Designing a minibinder against GDP-mannose pyrophosphatase

The target was GDP-mannose pyrophosphatase from Spirochaetota, possibly a single domain of it.

Target sequence: MKDKNKIWDIRSKKQILKKKIFSVNEMDCYLPSKNINNVFYSLDLYDWVNIFAINENNDAILVRQHRIGSNVVTIEVPAGAIEHNEDPKLAAKRELLEETGYSTDEIELIKKIRVNPAIQSNFCYFFLARNCKPSLEVHFDETEEIELVMEPIESVFEKIWDDYIDNSLALMAVLLAKEKILNSEDFKKFCR

Starting binder sequence: SIADRFRRFAEIMLPDFSEHFGLSKEELRELAAEALRIYEEEGGMTFSELVDVYMALISKAAQ

This is the structural model for those sequences.
Amino acid sequence: MKDKNKIWDIRSKKQILKKKIFSVNEMDCYLPSKNINNVFYSLDLYDWVNIFAINENNDAILVRQHRIGSNVVTIEVPAGAIEHNEDPKLAAKRELLEETGYSTDEIELIKKIRVNPAIQSNFCYFFLARNCKPSLEVHFDETEEIELVMEPIESVFEKIWDDYIDNSLALMAVLLAKEKILNSEDFKKFCR
Amino acid sequence: SIADRFRRFAEIMLPDFSEHFGLSKEELRELAAEALRIYEEEGGMTFSELVDVYMALISKAAQ
């Protein structure tokens, strides 16, 4: 933006609602180029991680869970909020272990992306985790909210155009991981 | 049990948590024990909630 007069000047910002996982801001804004005032609203949320995790058998480690926001059961990648002062890579390892019982040291950031900058302040960090091994026992509690789904990565990639995964962030994780895997020098060498 | 799973979770995360937060493994074990005391006193926590308690204790200790 070459002309700063086309940028809204935030004259005041106040938190009008605070909940455990988000807060709402009300902002009195001024646009110099048009000499107008407007009130905007935004959401503050924690930054998130999403992990495309692959076990030793080249299966994707997916999760099936109820999502209250849309009141649906969906298939997704392991994901969660980055906690206070927690590094994104540490958060990805923690969430993967917490939700699936799997761990790995072969984990890399693919991309940091703004979730929805029109109204949200947070980023999502997308990770690829390879050679994941079971480190916690399979869930003993019959009432667990999260079900593991192991699916060959080729099958997950073929289903990108299906409604198999229809969460936008989970689908982004699959697409980013596919691009990373298919362009890997190590993958190309192995497949020969 | 939730408590047994949490003890194993906390042990697995010790190297990464120690490196990142600058706390010793012994300090982290003490915080895990405190999280378990809270869990046992209040009852009814899910595993995820117990992990949240532990993370809060770690964050406070690392300040």

All structures and binding outcomes here were computed, not measured.

The first trial made two changes to the binder, Arg8Gln and Thr46Ser. Arg8, in helix 1, hydrogen-bonded to the target's Ser135 backbone and lay against Leu136, while Thr46, in a loop, had no steady partner. Predicted affinity rose sharply. Gln8 bonded to the backbone of target Glu137, and Ser46 grazed target Glu145. The shorter amide may have suited this target loop better, but neither change was tested alone. Both entered the working design.

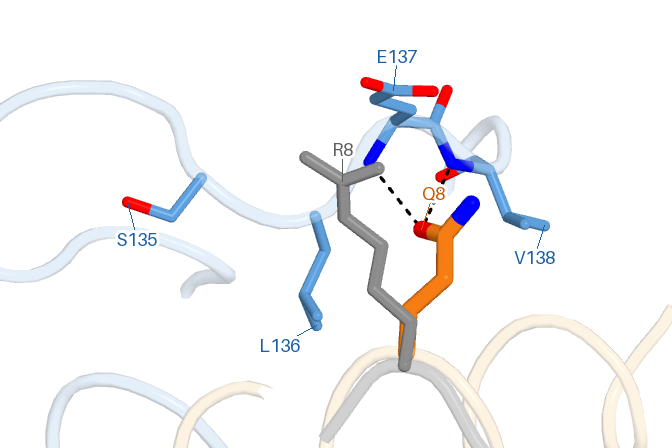
Arg8Gln beside target Ser135, Leu136 and Glu137, with the old side chain gray, the new one orange and target residues blue. In every panel, a dashed line is a polar contact in that particular model; the description keeps to bonds found in a majority of the models.

Next came Phe17Leu in helix 1 and Lys25Pro in helix 2. Phe17 rested on target Leu90 and Arg94, whereas Lys25 made no lasting contact. The pair was predicted to stabilize the complex and was carried forward. Leu17 kept only the Leu90 contact, Pro25 stayed off the target, and binder Phe21 gained target Asn85. A smaller hydrophobic residue may have let its neighbors settle, though proline could have acted indirectly.

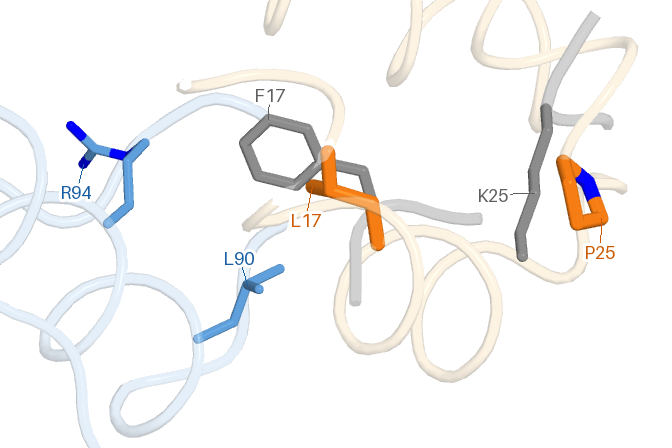
Phe17Leu and Lys25Pro, with target Leu90 and Arg94.

The third trial combined Ile12Met and Phe21Leu in helix 1. Ile12 nestled among target Leu97, Ser135 and Leu136, and Phe21 covered target Asn85 and Leu90. This variant was predicted to bind far more weakly than the working design. The binder shifted, and both replacements only skimmed the target, suggesting that shape mattered as well as hydrophobicity.

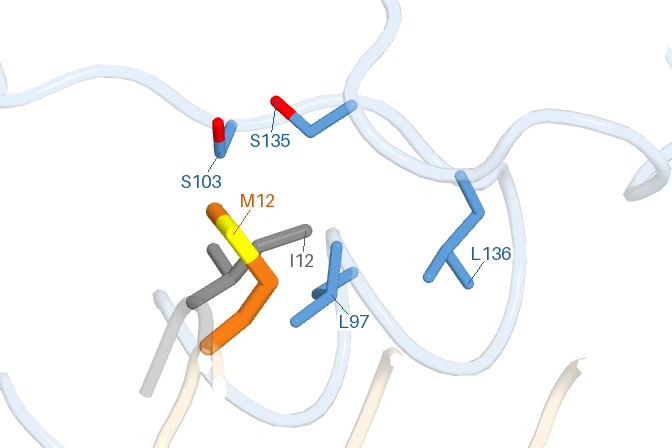
Ile12Met among target Leu97, Ser103, Ser135 and Leu136.

Ile12Lys altered the same packing site, together with Ile2Val, where the binder's backbone bonded to target Glu142. Predicted affinity fell. Lys12 lost target Leu136, and Val2 merely brushed Glu142. A flexible, charged chain was probably a poor substitute for isoleucine between two leucines.

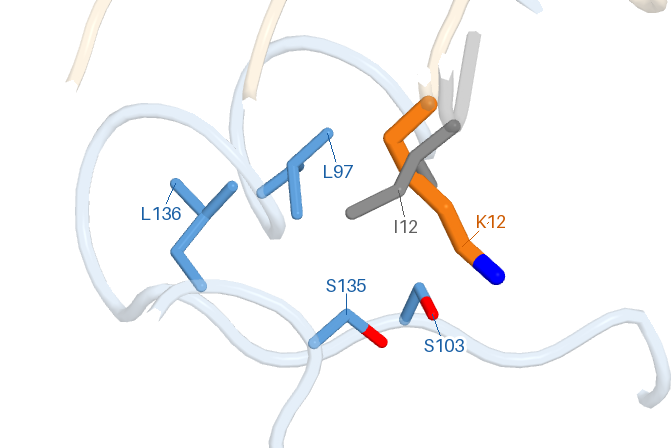
Ile12Lys with target Leu97, Ser135 and Leu136.

The fifth trial paired Ser1Ala with Asp52Gly. Ser1 lightly touched target Glu142, while Asp52, in helix 3, bonded to target His84 near the like charge of Glu83. The changes were predicted to destabilize the complex. Neither new residue held a contact, so losing the hydrogen bond, or loosening the helix with glycine, may have outweighed any relief from repulsion.

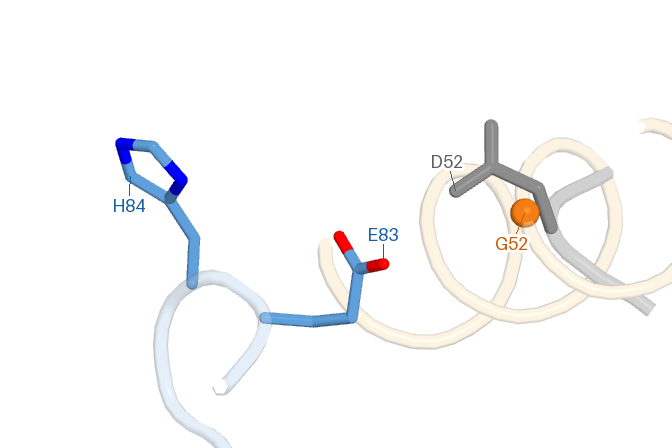
Asp52Gly beside target Glu83 and His84.

Arg5Lys and Gln8Phe followed in helix 1, where Arg5 leaned on target Leu136 and Gln8 bonded to the target's Glu137 backbone. Weaker binding was predicted. Lys5 kept Leu136 and added target Phe140, but Phe8 only grazed Leu136. Its ring could not replace the amide's hydrogen bond, a plausible source of the loss.

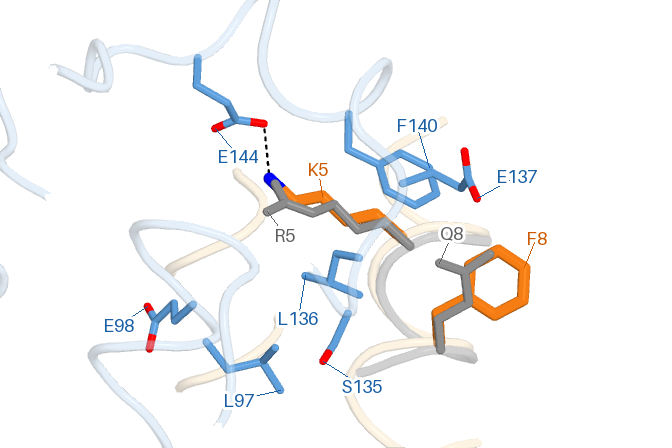
Arg5Lys and Gln8Phe near target Leu136, Glu137 and Phe140.

The seventh trial introduced Leu17Val and Phe47Tyr. Leu17 met target Leu90, and Phe47, in helix 3, met target Glu98. Predicted affinity dropped. Tyr47 stayed against Glu98, but binder Ser48 lost its hydrogen bond to that residue. Val17 scarcely reached Leu90, so valine may have been too short.

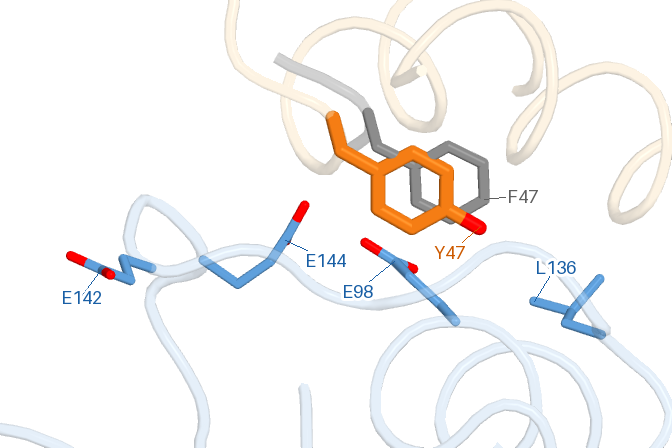
Phe47Tyr with target Glu98, Leu136, Glu142 and Glu144.

Phe47Arg and Val51Ile then replaced two helix 3 residues lying against target Glu98, with Val51 also touching target Arg94. The pair was predicted to destabilize the complex severely. Arg47 formed a salt bridge with target Glu144 and bonded to the Glu98 backbone, among other new contacts. However, Ile51 lost Arg94, and binder Gln8 lost its hydrogen bond. The new polar contacts may have come at the expense of the surrounding fit.

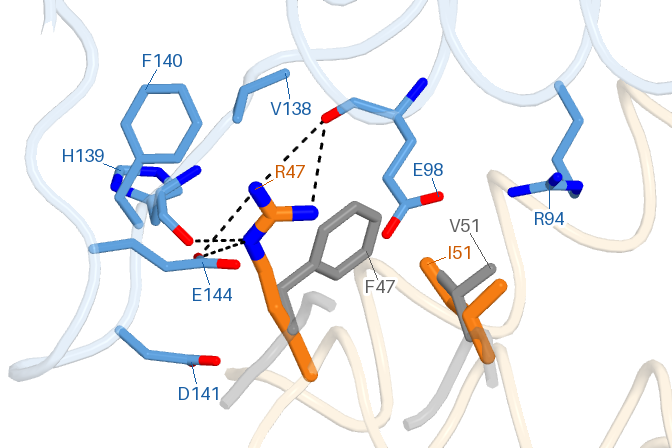
Phe47Arg and Val51Ile with target Arg94, Glu98, Phe140 and Glu144.

In the ninth trial, Phe21Leu accompanied Met55His. Phe21 lay on target Asn85 and Leu90, and Met55, in helix 3, spanned target His84, Glu86 and Arg94. Predicted affinity fell steeply. Leu21 had no steady contact, His55 met only target Glu83, and binder His20 lost its bond to the Asn85 backbone. Together the changes apparently loosened the hold on this target loop.

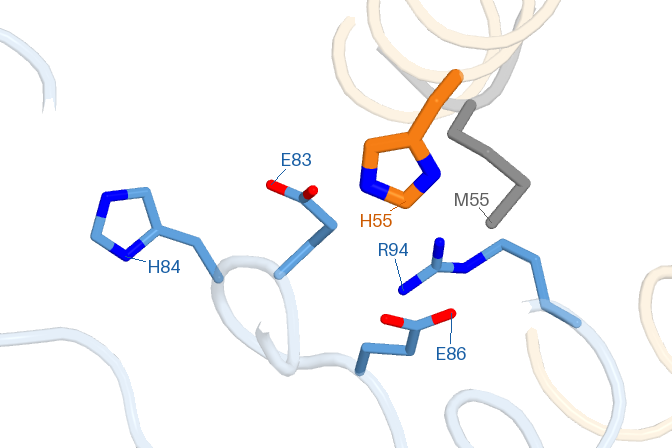
Met55His among target Glu83, His84, Glu86 and Arg94.

Asp52Ser and Met55Arg changed two neighbors of target His84, the first hydrogen-bonded to it and the second packed against it. The variant was predicted to bind much more weakly. Arg55 bonded to the His84 backbone and formed a salt bridge with target Glu86, but Ser52 only brushed target Glu83, and binder Ser59 lost His84. The charge pair probably could not repay the lost packing and hydrogen bonds.

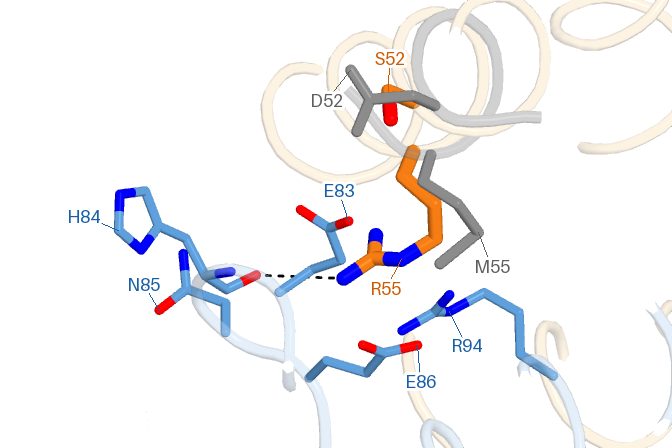
Met55Arg and Asp52Ser beside target Glu83, His84 and Glu86.

The eleventh trial joined Arg5Lys to Phe9Tyr. Both original residues touched target Leu136 from helix 1, and Phe9 also contacted target Arg94, Leu97 and Glu98. Predicted affinity declined. Lys5 added target Val138, while Tyr9 lost Glu98 and Leu136. The site may have had little room for a hydroxyl, although lysine could also have contributed.

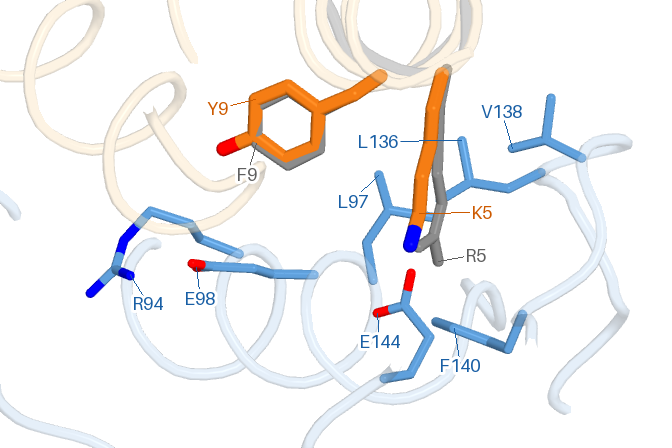
Arg5Lys and Phe9Tyr with target Arg94, Leu97, Glu98 and Leu136.

Ile2Ser and Ala56Gly came next. The Ile2 backbone bonded to target Glu142, and Ala56, in helix 3, grazed target His84. Predicted affinity was essentially unchanged, and the working design was retained. Ser2 left the target, Gly56 still grazed His84, and some contacts with target Glu98 and Arg94 disappeared. The contacts did not explain why these losses cost so little.

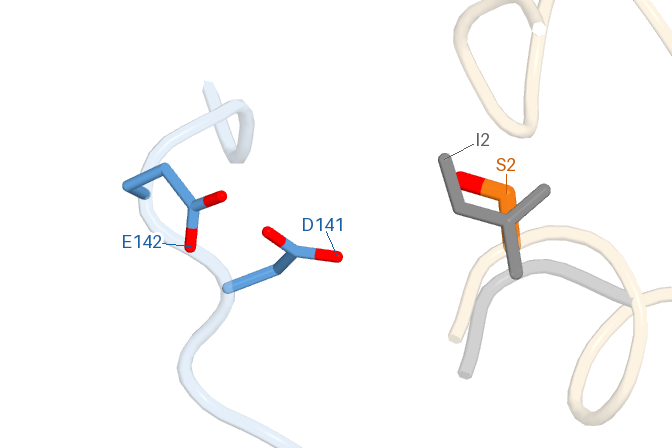
Ile2Ser near target Asp141 and Glu142.

The thirteenth trial made Arg5Gly and Ile12Leu, at two positions resting on target Leu136. These were predicted to destabilize the complex. Leu12 kept isoleucine's partners, but Gly5 hardly reached Leu136, and binder Gln8 lost its hydrogen bond. Either the missing side chain or leucine's different branching could have disturbed the fit.

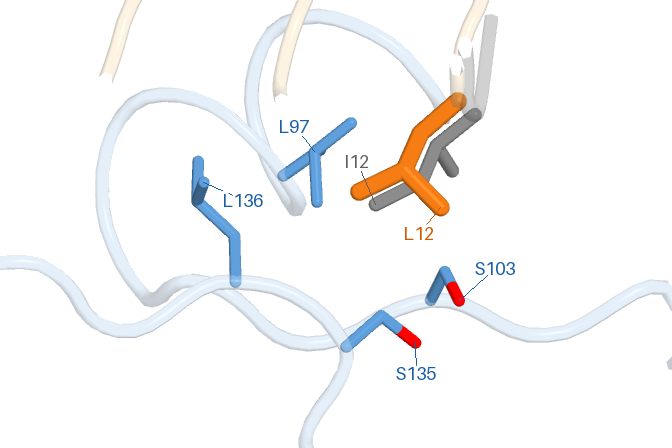
Ile12Leu among target Leu97, Ser135 and Leu136.

Asp16Glu was tried with Asp52Thr. Asp16, in helix 1, formed a salt bridge with target Lys93 close to target Asp105, while Asp52 bonded to target His84. Binding was predicted to weaken. Glu16 preserved the bridge and avoided the nearby negative charge, but Thr52 lost the His84 bond. Glycine and serine had also lost it, making that a plausible cause.

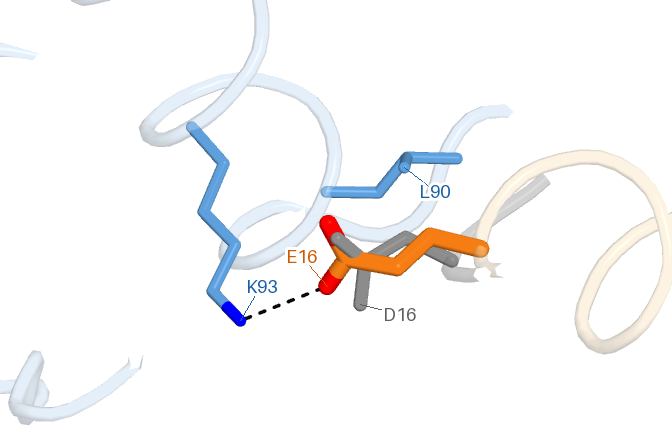
Asp16Glu beside target Leu90 and Lys93.

The fifteenth trial combined Met55Ser and Ser59Gln in helix 3. Met55 lay across target His84, Glu86 and Arg94, and Ser59 bonded to target Asn85 and the His84 backbone. A large fall in predicted affinity followed. Gln59 retained only His84, and Ser55 traded methionine's packing for a hydrogen bond to target Glu83. As with histidine and arginine, a polar group seemed unable to replace the nonpolar chain.

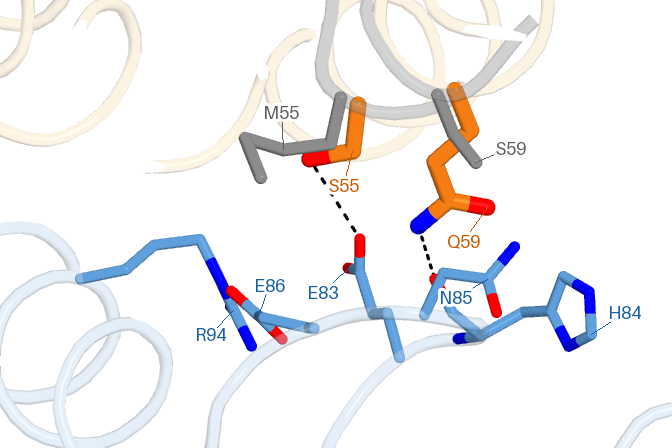
Ser59Gln and Met55Ser with target Glu83, His84, Asn85 and Glu86.

Phe9Val and Phe21Asn replaced two rings, the first set among target Arg94, Leu97, Glu98 and Leu136, the second against target Asn85 and Leu90. The changes were predicted to destabilize the complex greatly. Val9 kept only Leu97, and Asn21 had no steady partner. Both were probably too small to cover the same surface.

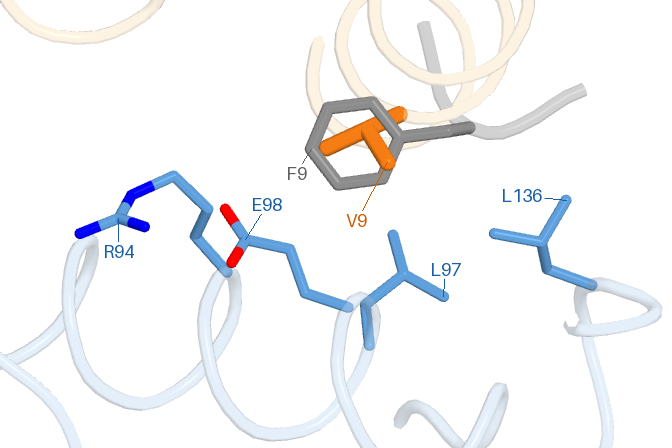
Phe9Val among target Arg94, Leu97, Glu98 and Leu136.

The seventeenth trial paired Arg5Val with Ile12Leu, again where both original residues met target Leu136. Predicted affinity fell. Both replacements kept the same partners, yet binder Gln8 lost its hydrogen bond and binder Val51 lost target Arg94. Subtle changes in shape may have spread across the interface.

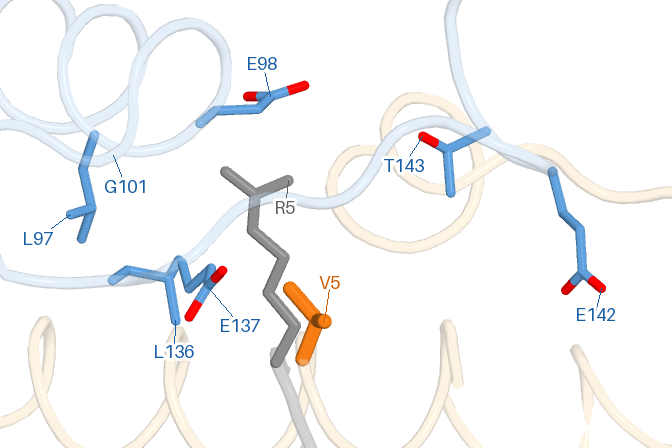
Arg5Val near target Glu98, Leu136 and Glu137.

The best design overall was therefore that of the second trial, carrying Arg8Gln, Phe17Leu, Lys25Pro and Thr46Ser. It was predicted to bind far more tightly than the starting binder, with a confidently modelled interface.

Final binder sequence: SIADRFRQFAEIMLPDLSEHFGLSPEELRELAAEALRIYEEEGGMSFSELVDVYMALISKAAQ

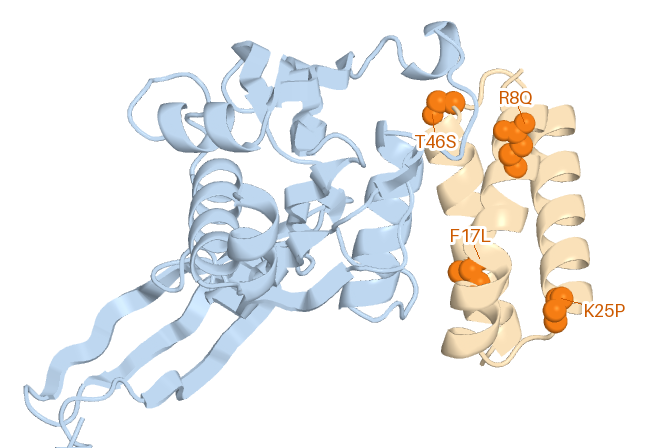
The final complex, with the target pale blue, the binder pale orange and side chains that differ from the start as orange spheres.

Because the changes came in pairs, preferences at single positions remain inferences. On binder helix 1, the predictions favor closely fitted hydrophobic side chains: Phe9, Ile12 and the unvaried Met13 around target Leu97, and Leu17 and Phe21 on target Leu90. Around these, they favor keeping Arg5 against target Leu136, the hydrogen bonds from Gln8 and His20 to the target backbone, and an acidic residue at position 16 facing target Lys93.

On binder helix 3, the predictions favor Phe47 and Val51 against target Glu98, the flexible, nonpolar Met55, and short hydrogen-bonding side chains, Asp52 and Ser59, beside target His84. They argue against shrinking the binder's rings at positions 9 and 21, reshaping Ile12, or trading the packing at positions 47 and 55 for new salt bridges, even on so acidic a surface.